A ranked series of nanobody variants against photoactive yellow protein

Target, bacterial photoactive yellow protein: MSKFIDPNILGKLGTLAQAEADGYPFGIVKVDESGKILLYNKYESELANVPIQTAVGKNFFTEVAICTNNRIFYGRFKEGMISGDLDIAFNYVFTYKMKPTNVVIHLYHDKGTNSNWIFVKLR

Starting nanobody (VHH): ELQLVESGGGLVQAGGSLTVSCAASGFISIIDHLGWSRQAPGKERELVAMISRGGYAEYADTVEGRFTISRDNAKNTLYLQMNSLKPEDTAMYYCVAMVLVDIGYNVITYDYWGQGTQVTVSG

In silico complex, binder last:
Amino acid sequence: MSKFIDPNILGKLGTLAQAEADGYPFGIVKVDESGKILLYNKYESELANVPIQTAVGKNFFTEVAICTNNRIFYGRFKEGMISGDLDIAFNYVFTYKMKPTNVVIHLYHDKGTNSNWIFVKLR
Amino acid sequence: ELQLVESGGGLVQAGGSLTVSCAASGFISIIDHLGWSRQAPGKERELVAMISRGGYAEYADTVEGRFTISRDNAKNTLYLQMNSLKPEDTAMYYCVAMVLVDIGYNVITYDYWGQGTQVTVSG
Repeated sequence: MSKFIDPNILGKLGTLAQAEADGYPFGIVKVDESGKILLYNKYESELANVPIQTAVGKNFFTEVAICTNNRIFYGRFKEGMISGDLDIAFNYVFTYKMKPTNVVIHLYHDKGTNSNWIFVKLR
Repeated sequence: ELQLVESGGGLVQAGGSLTVSCAASGFISIIDHLGWSRQAPGKERELVAMISRGGYAEYADTVEGRFTISRDNAKNTLYLQMNSLKPEDTAMYYCVAMVLVDIGYNVITYDYWGQGTQVTVSG
């Protein structure tokens, strides 16, 4: 599966602020190693119908996107946190508001800034 | 093979409460998510509640605050407690087991359904 995130965007993650993240036509979520949301862009907020201020500070896997709380999606994230390597893209079905939605997921750990990212694109 | 058997449906007056149950047997260790779906006469099936392996629950807006999903892993049983029932809650209620298969770049979901249990709410 080809990763959909432009390498130029991956090079900017250390300085990506909310305003710039809100300008992209795909979901951008920054999380700490436990899954706590540090940045949640406008695109993802509108698609999930979860306000940005409600999402930031909550755990992505256990509080915001419960459909990802399983041995595969969350498991891949946890394995990446242990190994220090996370750069994987895969097709998935999100249940935005209990409605199945086909997406492509890109999980990325930026070693330079020690930051973790979840990118979501409709397919 | 995975089998799901619902029980506990019946006739109840509006404003009343009812619990439906789902007994799971067979290869239950492969289940990633359990849920309840309902189908009212002339309507499409609607997923109304989902619970992850870790016990985190999500609900459709139409039932949130009134319905509670829970699971008893020791008994391999899923419950849906329905309070403040309305005539529009009348439906066949199906237990759904969602099994995720990881093939790397694609995560495939297989759904297993029970036979259903009828809930009828009279006004």

The site has a helix-and-loop side, including target I66, C67, N69, N70 and R71, and a strand side, including target F90, N91 and Y92. The binder's CDR1 and CDR2 loops face the former, CDR3 reaches across to the latter, and the framework meets target M98. Numbering is sequential along each chain and follows no antibody scheme. All structures and effects on binding are computed estimates rather than measurements. Each mutant is made from, and compared with, the best binder so far, called the reference.

With Y to M at position 59 and Y to L at position 105, binding is predicted to deteriorate. Binder position 59, in CDR2, only grazes target M98 with either residue. In CDR3, leucine keeps the tyrosine's contact with target M1 and its backbone hydrogen bond to N91, and also reaches I88. These contacts do not explain the decline.

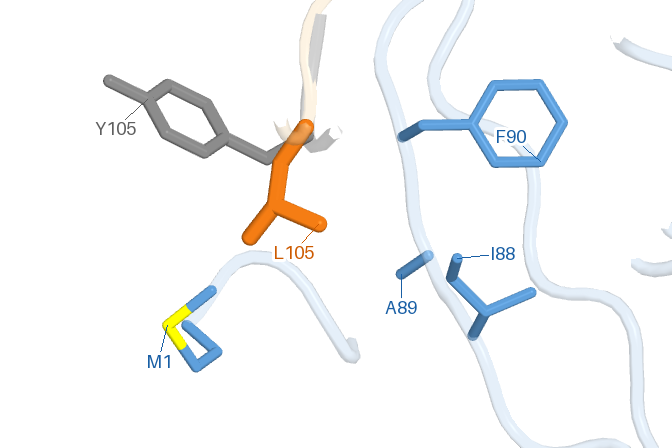
Y to L at position 105 is shown with the old side chain gray, the new one orange, and target M1, I88, A89 and F90 blue. Only one of the repeated predictions is pictured each time, with dashes for its possible hydrogen bonds; the text follows the consensus of the predictions, so the two can differ.

Given L to K at position 100, the nanobody is expected to bind far worse. In CDR3, L100 rests against target Y92 and hydrogen-bonds through its backbone to target R71. The mutant cannot be placed reliably, presumably because a charged amine is costly to bury where leucine sits.

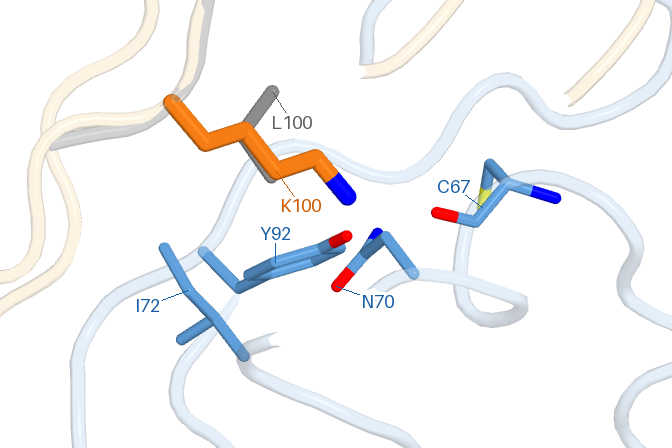
L to K at position 100 is laid onto the reference pose, beside target C67, N70, I72 and Y92.

The mutant with V to L at position 107 is predicted to bind far less avidly than the reference. V107 of CDR3 nestles among target I72, F90 and Y92 while pairing with the backbone of N91. No dependable complex emerges with leucine. Since both residues are hydrophobic, size or branching is the probable difficulty.

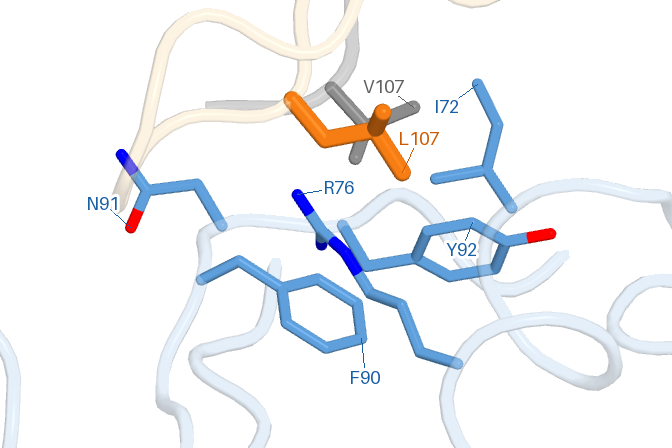
V to L at position 107 is shown with target I72, F90, N91 and Y92.

For D to E at position 32 combined with V to H at position 107, predicted binding deteriorates sharply. In the reference, D32 of CDR1 forms a salt bridge with target R71; the mutant's contacts are uncertain. Glutamate preserves the charge, so the bulkier, more polar histidine in the valine's hydrophobic site is the likelier cause, though it is not tested alone.

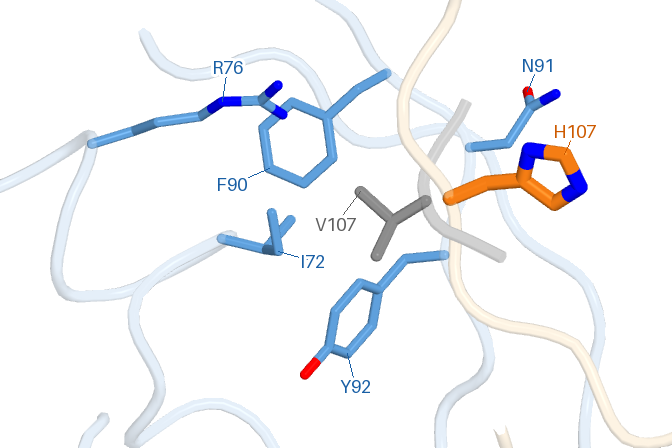
V to H at position 107 is shown with target I72, F90, N91 and Y92.

If the binder receives S to H at position 52, it is expected to bind worse. This CDR2 serine lies against target N69 and hydrogen-bonds to it. An imidazole ring may be too large for so close an approach, although the mutant's position is too uncertain to confirm this.

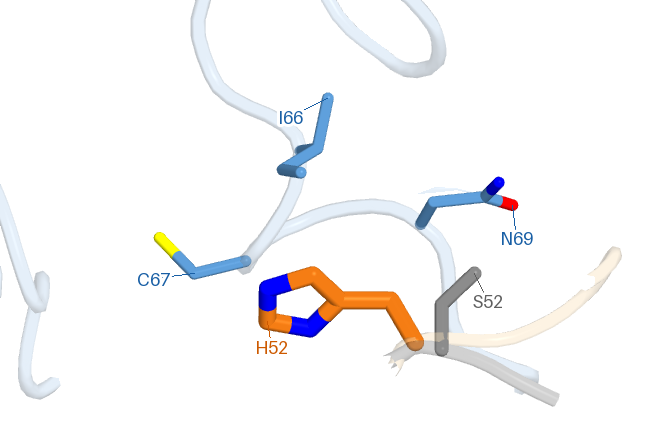
S to H at position 52 appears beside target I66, C67 and N69.

The mutant with I to L at position 30 is predicted to bind less avidly than the reference. I30, in CDR1, has no consistent contact with the target, and the mutant has no well-defined binding mode. An effect on loop shape is possible, but the contacts offer no explanation.

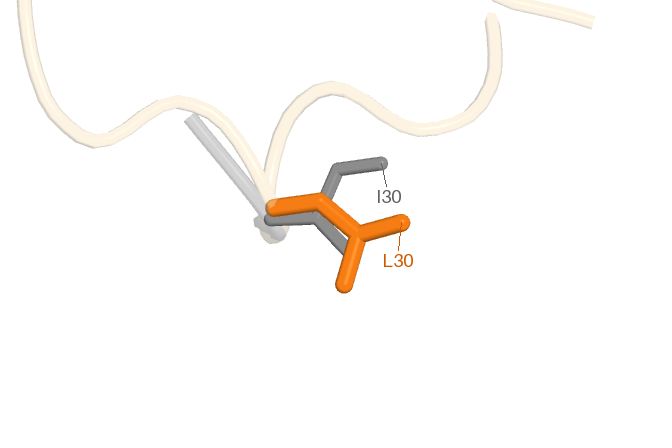
I to L at position 30 is shown with no target residue near enough to draw.

With Y to R at position 56 and G to R at position 104, computed binding weakens greatly. Y56 of CDR2 covers target T62 and I66, and the backbone of G104 in CDR3 hydrogen-bonds to target R76. The mutant's placement is unresolved. Lost aromatic packing and a new positive charge near target R76 are both plausible causes.

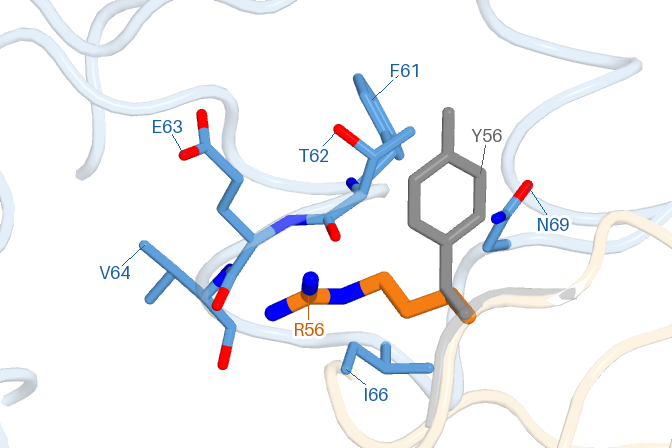
Y to R at position 56 is laid onto the reference pose, near target T62, E63, I66 and N69.

Given E to A at position 58 and Y to G at position 105, the nanobody is expected to bind better, and this mutant becomes the reference. In CDR2, alanine keeps the contact with target I66 but loses M98. Glycine gives up target M1 while retaining the backbone bond to N91. Elsewhere, binder D32 and M50 gain contacts with target N70 and M98, respectively, while binder D102 leaves target I72 and binder G104 loses its bond to target R76. Removing a carboxylate from a hydrophobic patch may be the benefit, but neither mutation is isolated.

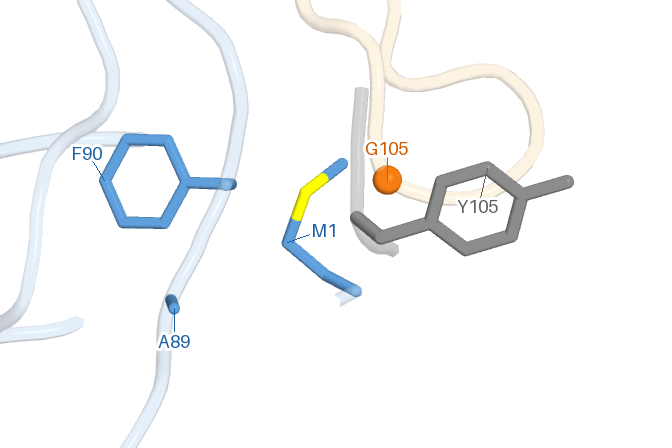
Y to G at position 105 is shown with target M1, A89 and F90.

The mutant with G to E at position 54 is predicted to bind far more avidly than the reference, and replaces it. Where the CDR2 glycine makes no lasting contact, glutamate hydrogen-bonds to target N69, and binder H33 also settles against target N70. The gain plausibly comes from giving the target's asparagine a good hydrogen-bond acceptor, perhaps helped by the positive charge of nearby target K78.

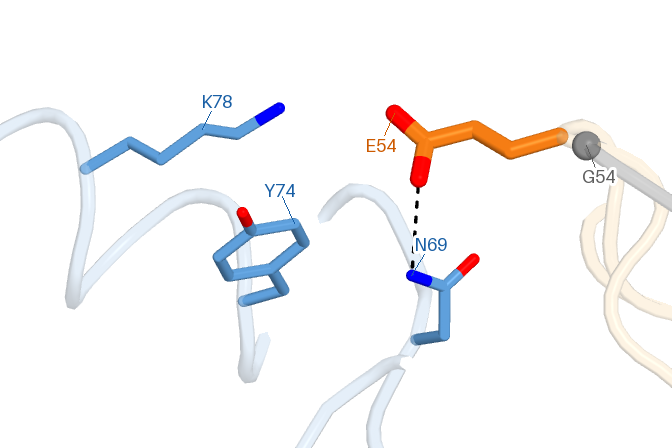
G to E at position 54 is shown with target N69, Y74 and K78.

For H to F at position 33 together with G to Y at position 105, binding is predicted to improve, and both mutations are carried forward. In CDR1, phenylalanine keeps the histidine's contacts with target C67 and N70 and adds I66. The restored tyrosine lies against target M1, I88 and F90 and keeps the backbone bond to N91, although binder V107 loses touch with F90. Either ring could help by covering more hydrophobic surface.

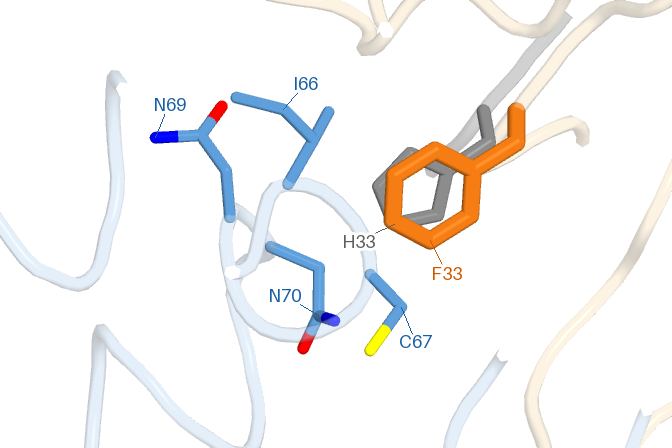
H to F at position 33 appears beside target I66, C67, N69 and N70.

If the binder receives I to T at position 28 and F to H at position 33, it is expected to bind worse. Neither residue at CDR1 position 28 consistently engages the target. Histidine still meets target C67 and N70, but trades packing against I66 for hydrogen bonds to the I66 and N69 backbones. This suggests that a nonpolar ring suits the spot better, though an indirect effect of T28 remains possible.

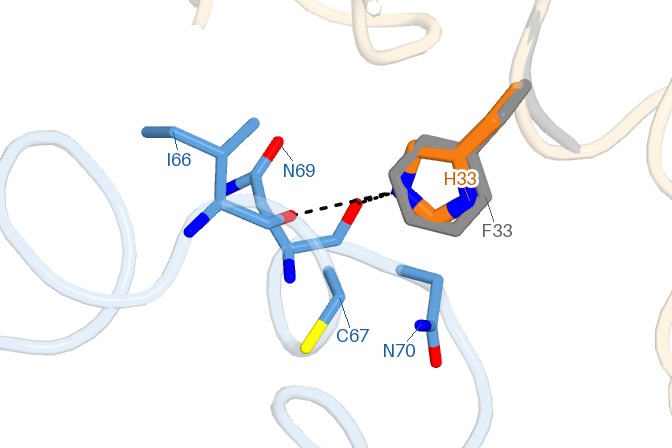
F to H at position 33 appears beside target I66, C67, N69 and N70.

The mutant with S to N at position 52 and G to S at position 104 is predicted to bind less avidly than the reference. Asparagine bonds to the backbone of target N69 but lacks the serine's close packing, and binder E54 loses its bond to that residue. Position 104 stays clear of the target either way. As with histidine, a larger residue at 52 may disturb the arrangement around target N69.

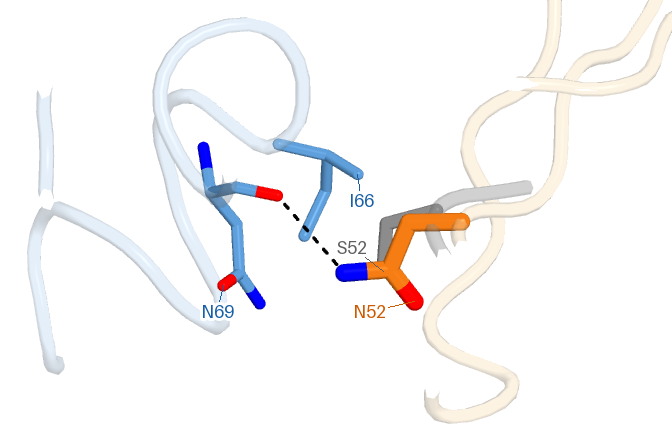
S to N at position 52 is shown with target I66 and N69.

With G to L at position 104 and V to S at position 107, modelled binding deteriorates severely. Like glycine, L104 finds no stable partner. S107 retains the backbone bond to target N91 and the contact with Y92 but loses I72. Farther away, binder S52 and F33 separate from target N69 and N70, respectively. Serine seems too small and polar to replace valine, although L104 may also alter the loop.

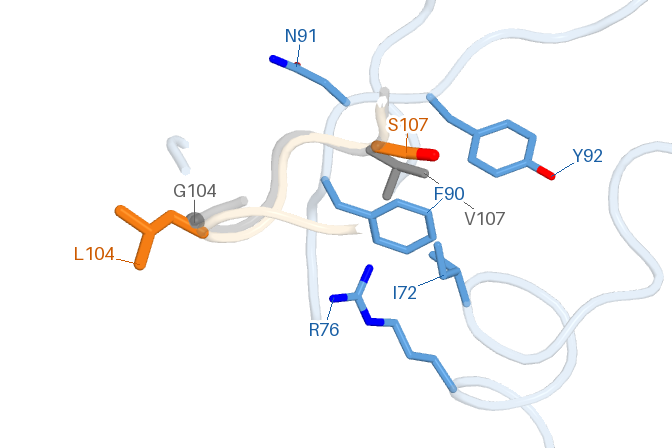
V to S at position 107 and G to L at position 104 are shown with target I72, R76, F90, N91 and Y92.

Given V to Q at position 107, the nanobody is expected to bind far worse. Valine fits against target I72 and Y92, whereas glutamine yields no trustworthy arrangement. Its long, polar side chain presumably suits neither the space nor its hydrophobic lining.

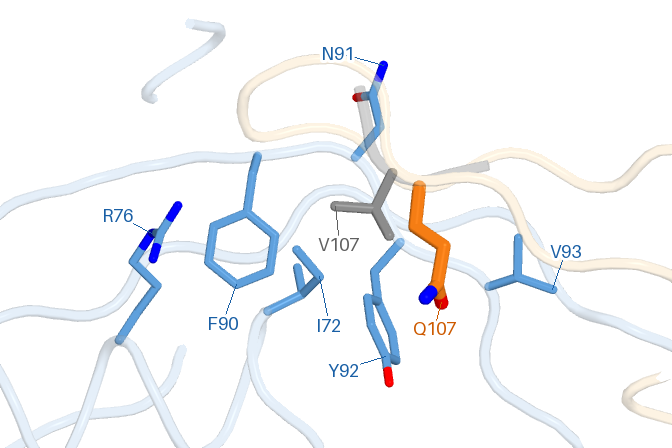
V to Q at position 107 is shown with target I72, F90, N91 and Y92.

The mutant with Y to V at position 59 is predicted to bind about as well as the reference, which is retained. Both residues merely brush target M98, so the aromatic ring appears to contribute little.

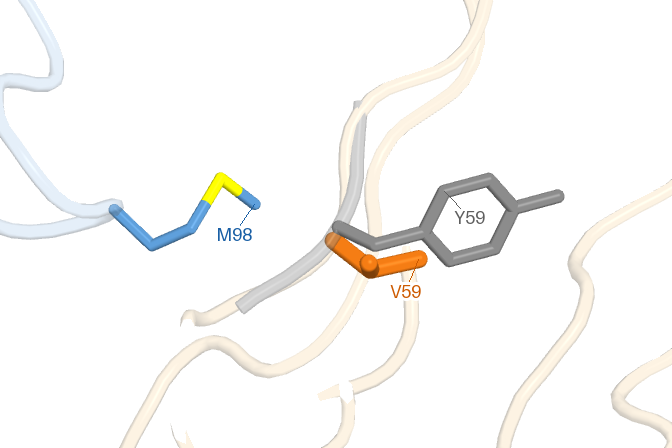
Y to V at position 59 appears beside target M98.

For D to Q at position 32 with Y to N at position 59, predicted binding falls off steeply. Neutral glutamine cannot reproduce the aspartate's salt bridge to target R71, and the modelled complex becomes ill-defined. Because position 59 is peripheral and tolerates valine, the lost charge is the likelier cause.

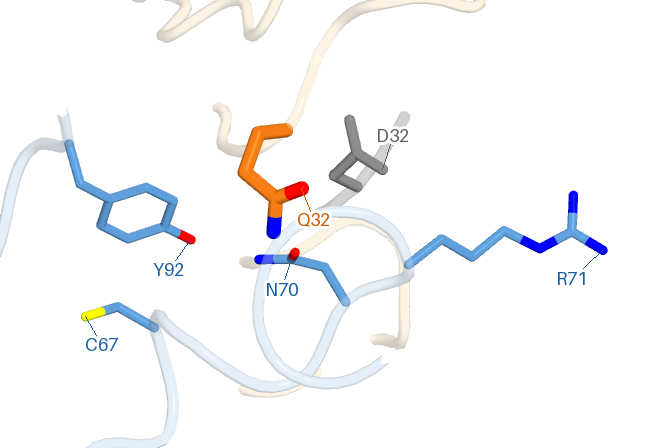
D to Q at position 32 is shown with target C67, N70, R71 and Y92.

If the binder receives D to E at position 32 and Y to F at position 105, it is expected to bind much the same, and the reference stands. Glutamate keeps the salt bridge to target R71, bonds to its backbone and lies against both it and N70. Phenylalanine retains the backbone bond to target N91 but loses the contacts with M1, I88 and F90. Gains and losses may cancel. The apparent tolerance of E32 also points to H107 as the problem in their earlier pairing.

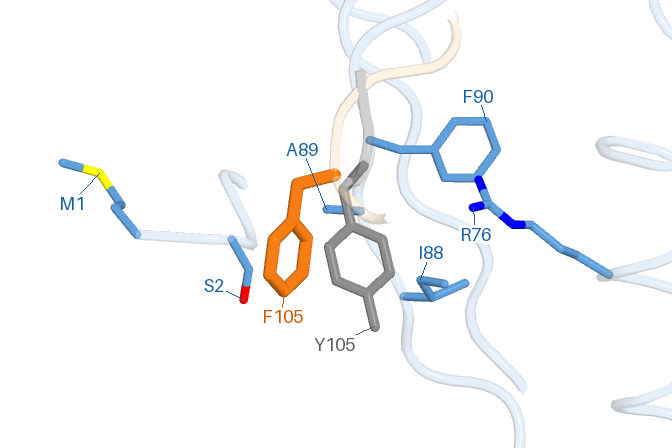
Y to F at position 105 is shown with target M1, I88, A89 and F90.

The best design overall carries H to F at position 33, G to E at position 54 and E to A at position 58, and is predicted to bind far better than the start, with a confidently modelled interface.

Its sequence: ELQLVESGGGLVQAGGSLTVSCAASGFISIIDFLGWSRQAPGKERELVAMISREGYAAYADTVEGRFTISRDNAKNTLYLQMNSLKPEDTAMYYCVAMVLVDIGYNVITYDYWGQGTQVTVSG

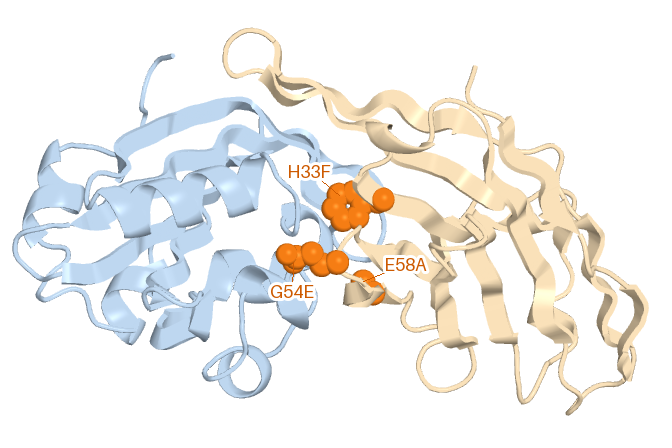
The whole final complex is shown with the target pale blue, the binder pale orange and the side chains that differ from the start as orange spheres.

On the helix-and-loop side, the predictions favor an acid at binder position 32 to meet target R71, and a small serine at 52 with glutamate at 54 to hydrogen-bond to target N69. Around target I66 and C67 they favor largely nonpolar cover from binder F33, Y56 and A58, although that evidence comes from paired mutations. Toward the strand, they favor binder L100 and a compact V107 against target Y92, with the backbone at 105 and 107 paired to target N91. Side-chain preferences at 59 and 105 are less clear-cut. The changes to avoid, by these predictions, are a longer or polar residue at 107, lysine at 100, added bulk at 52, leucine at 30, arginines at 56 and 104 together, and probably loss of the negative charge at 32.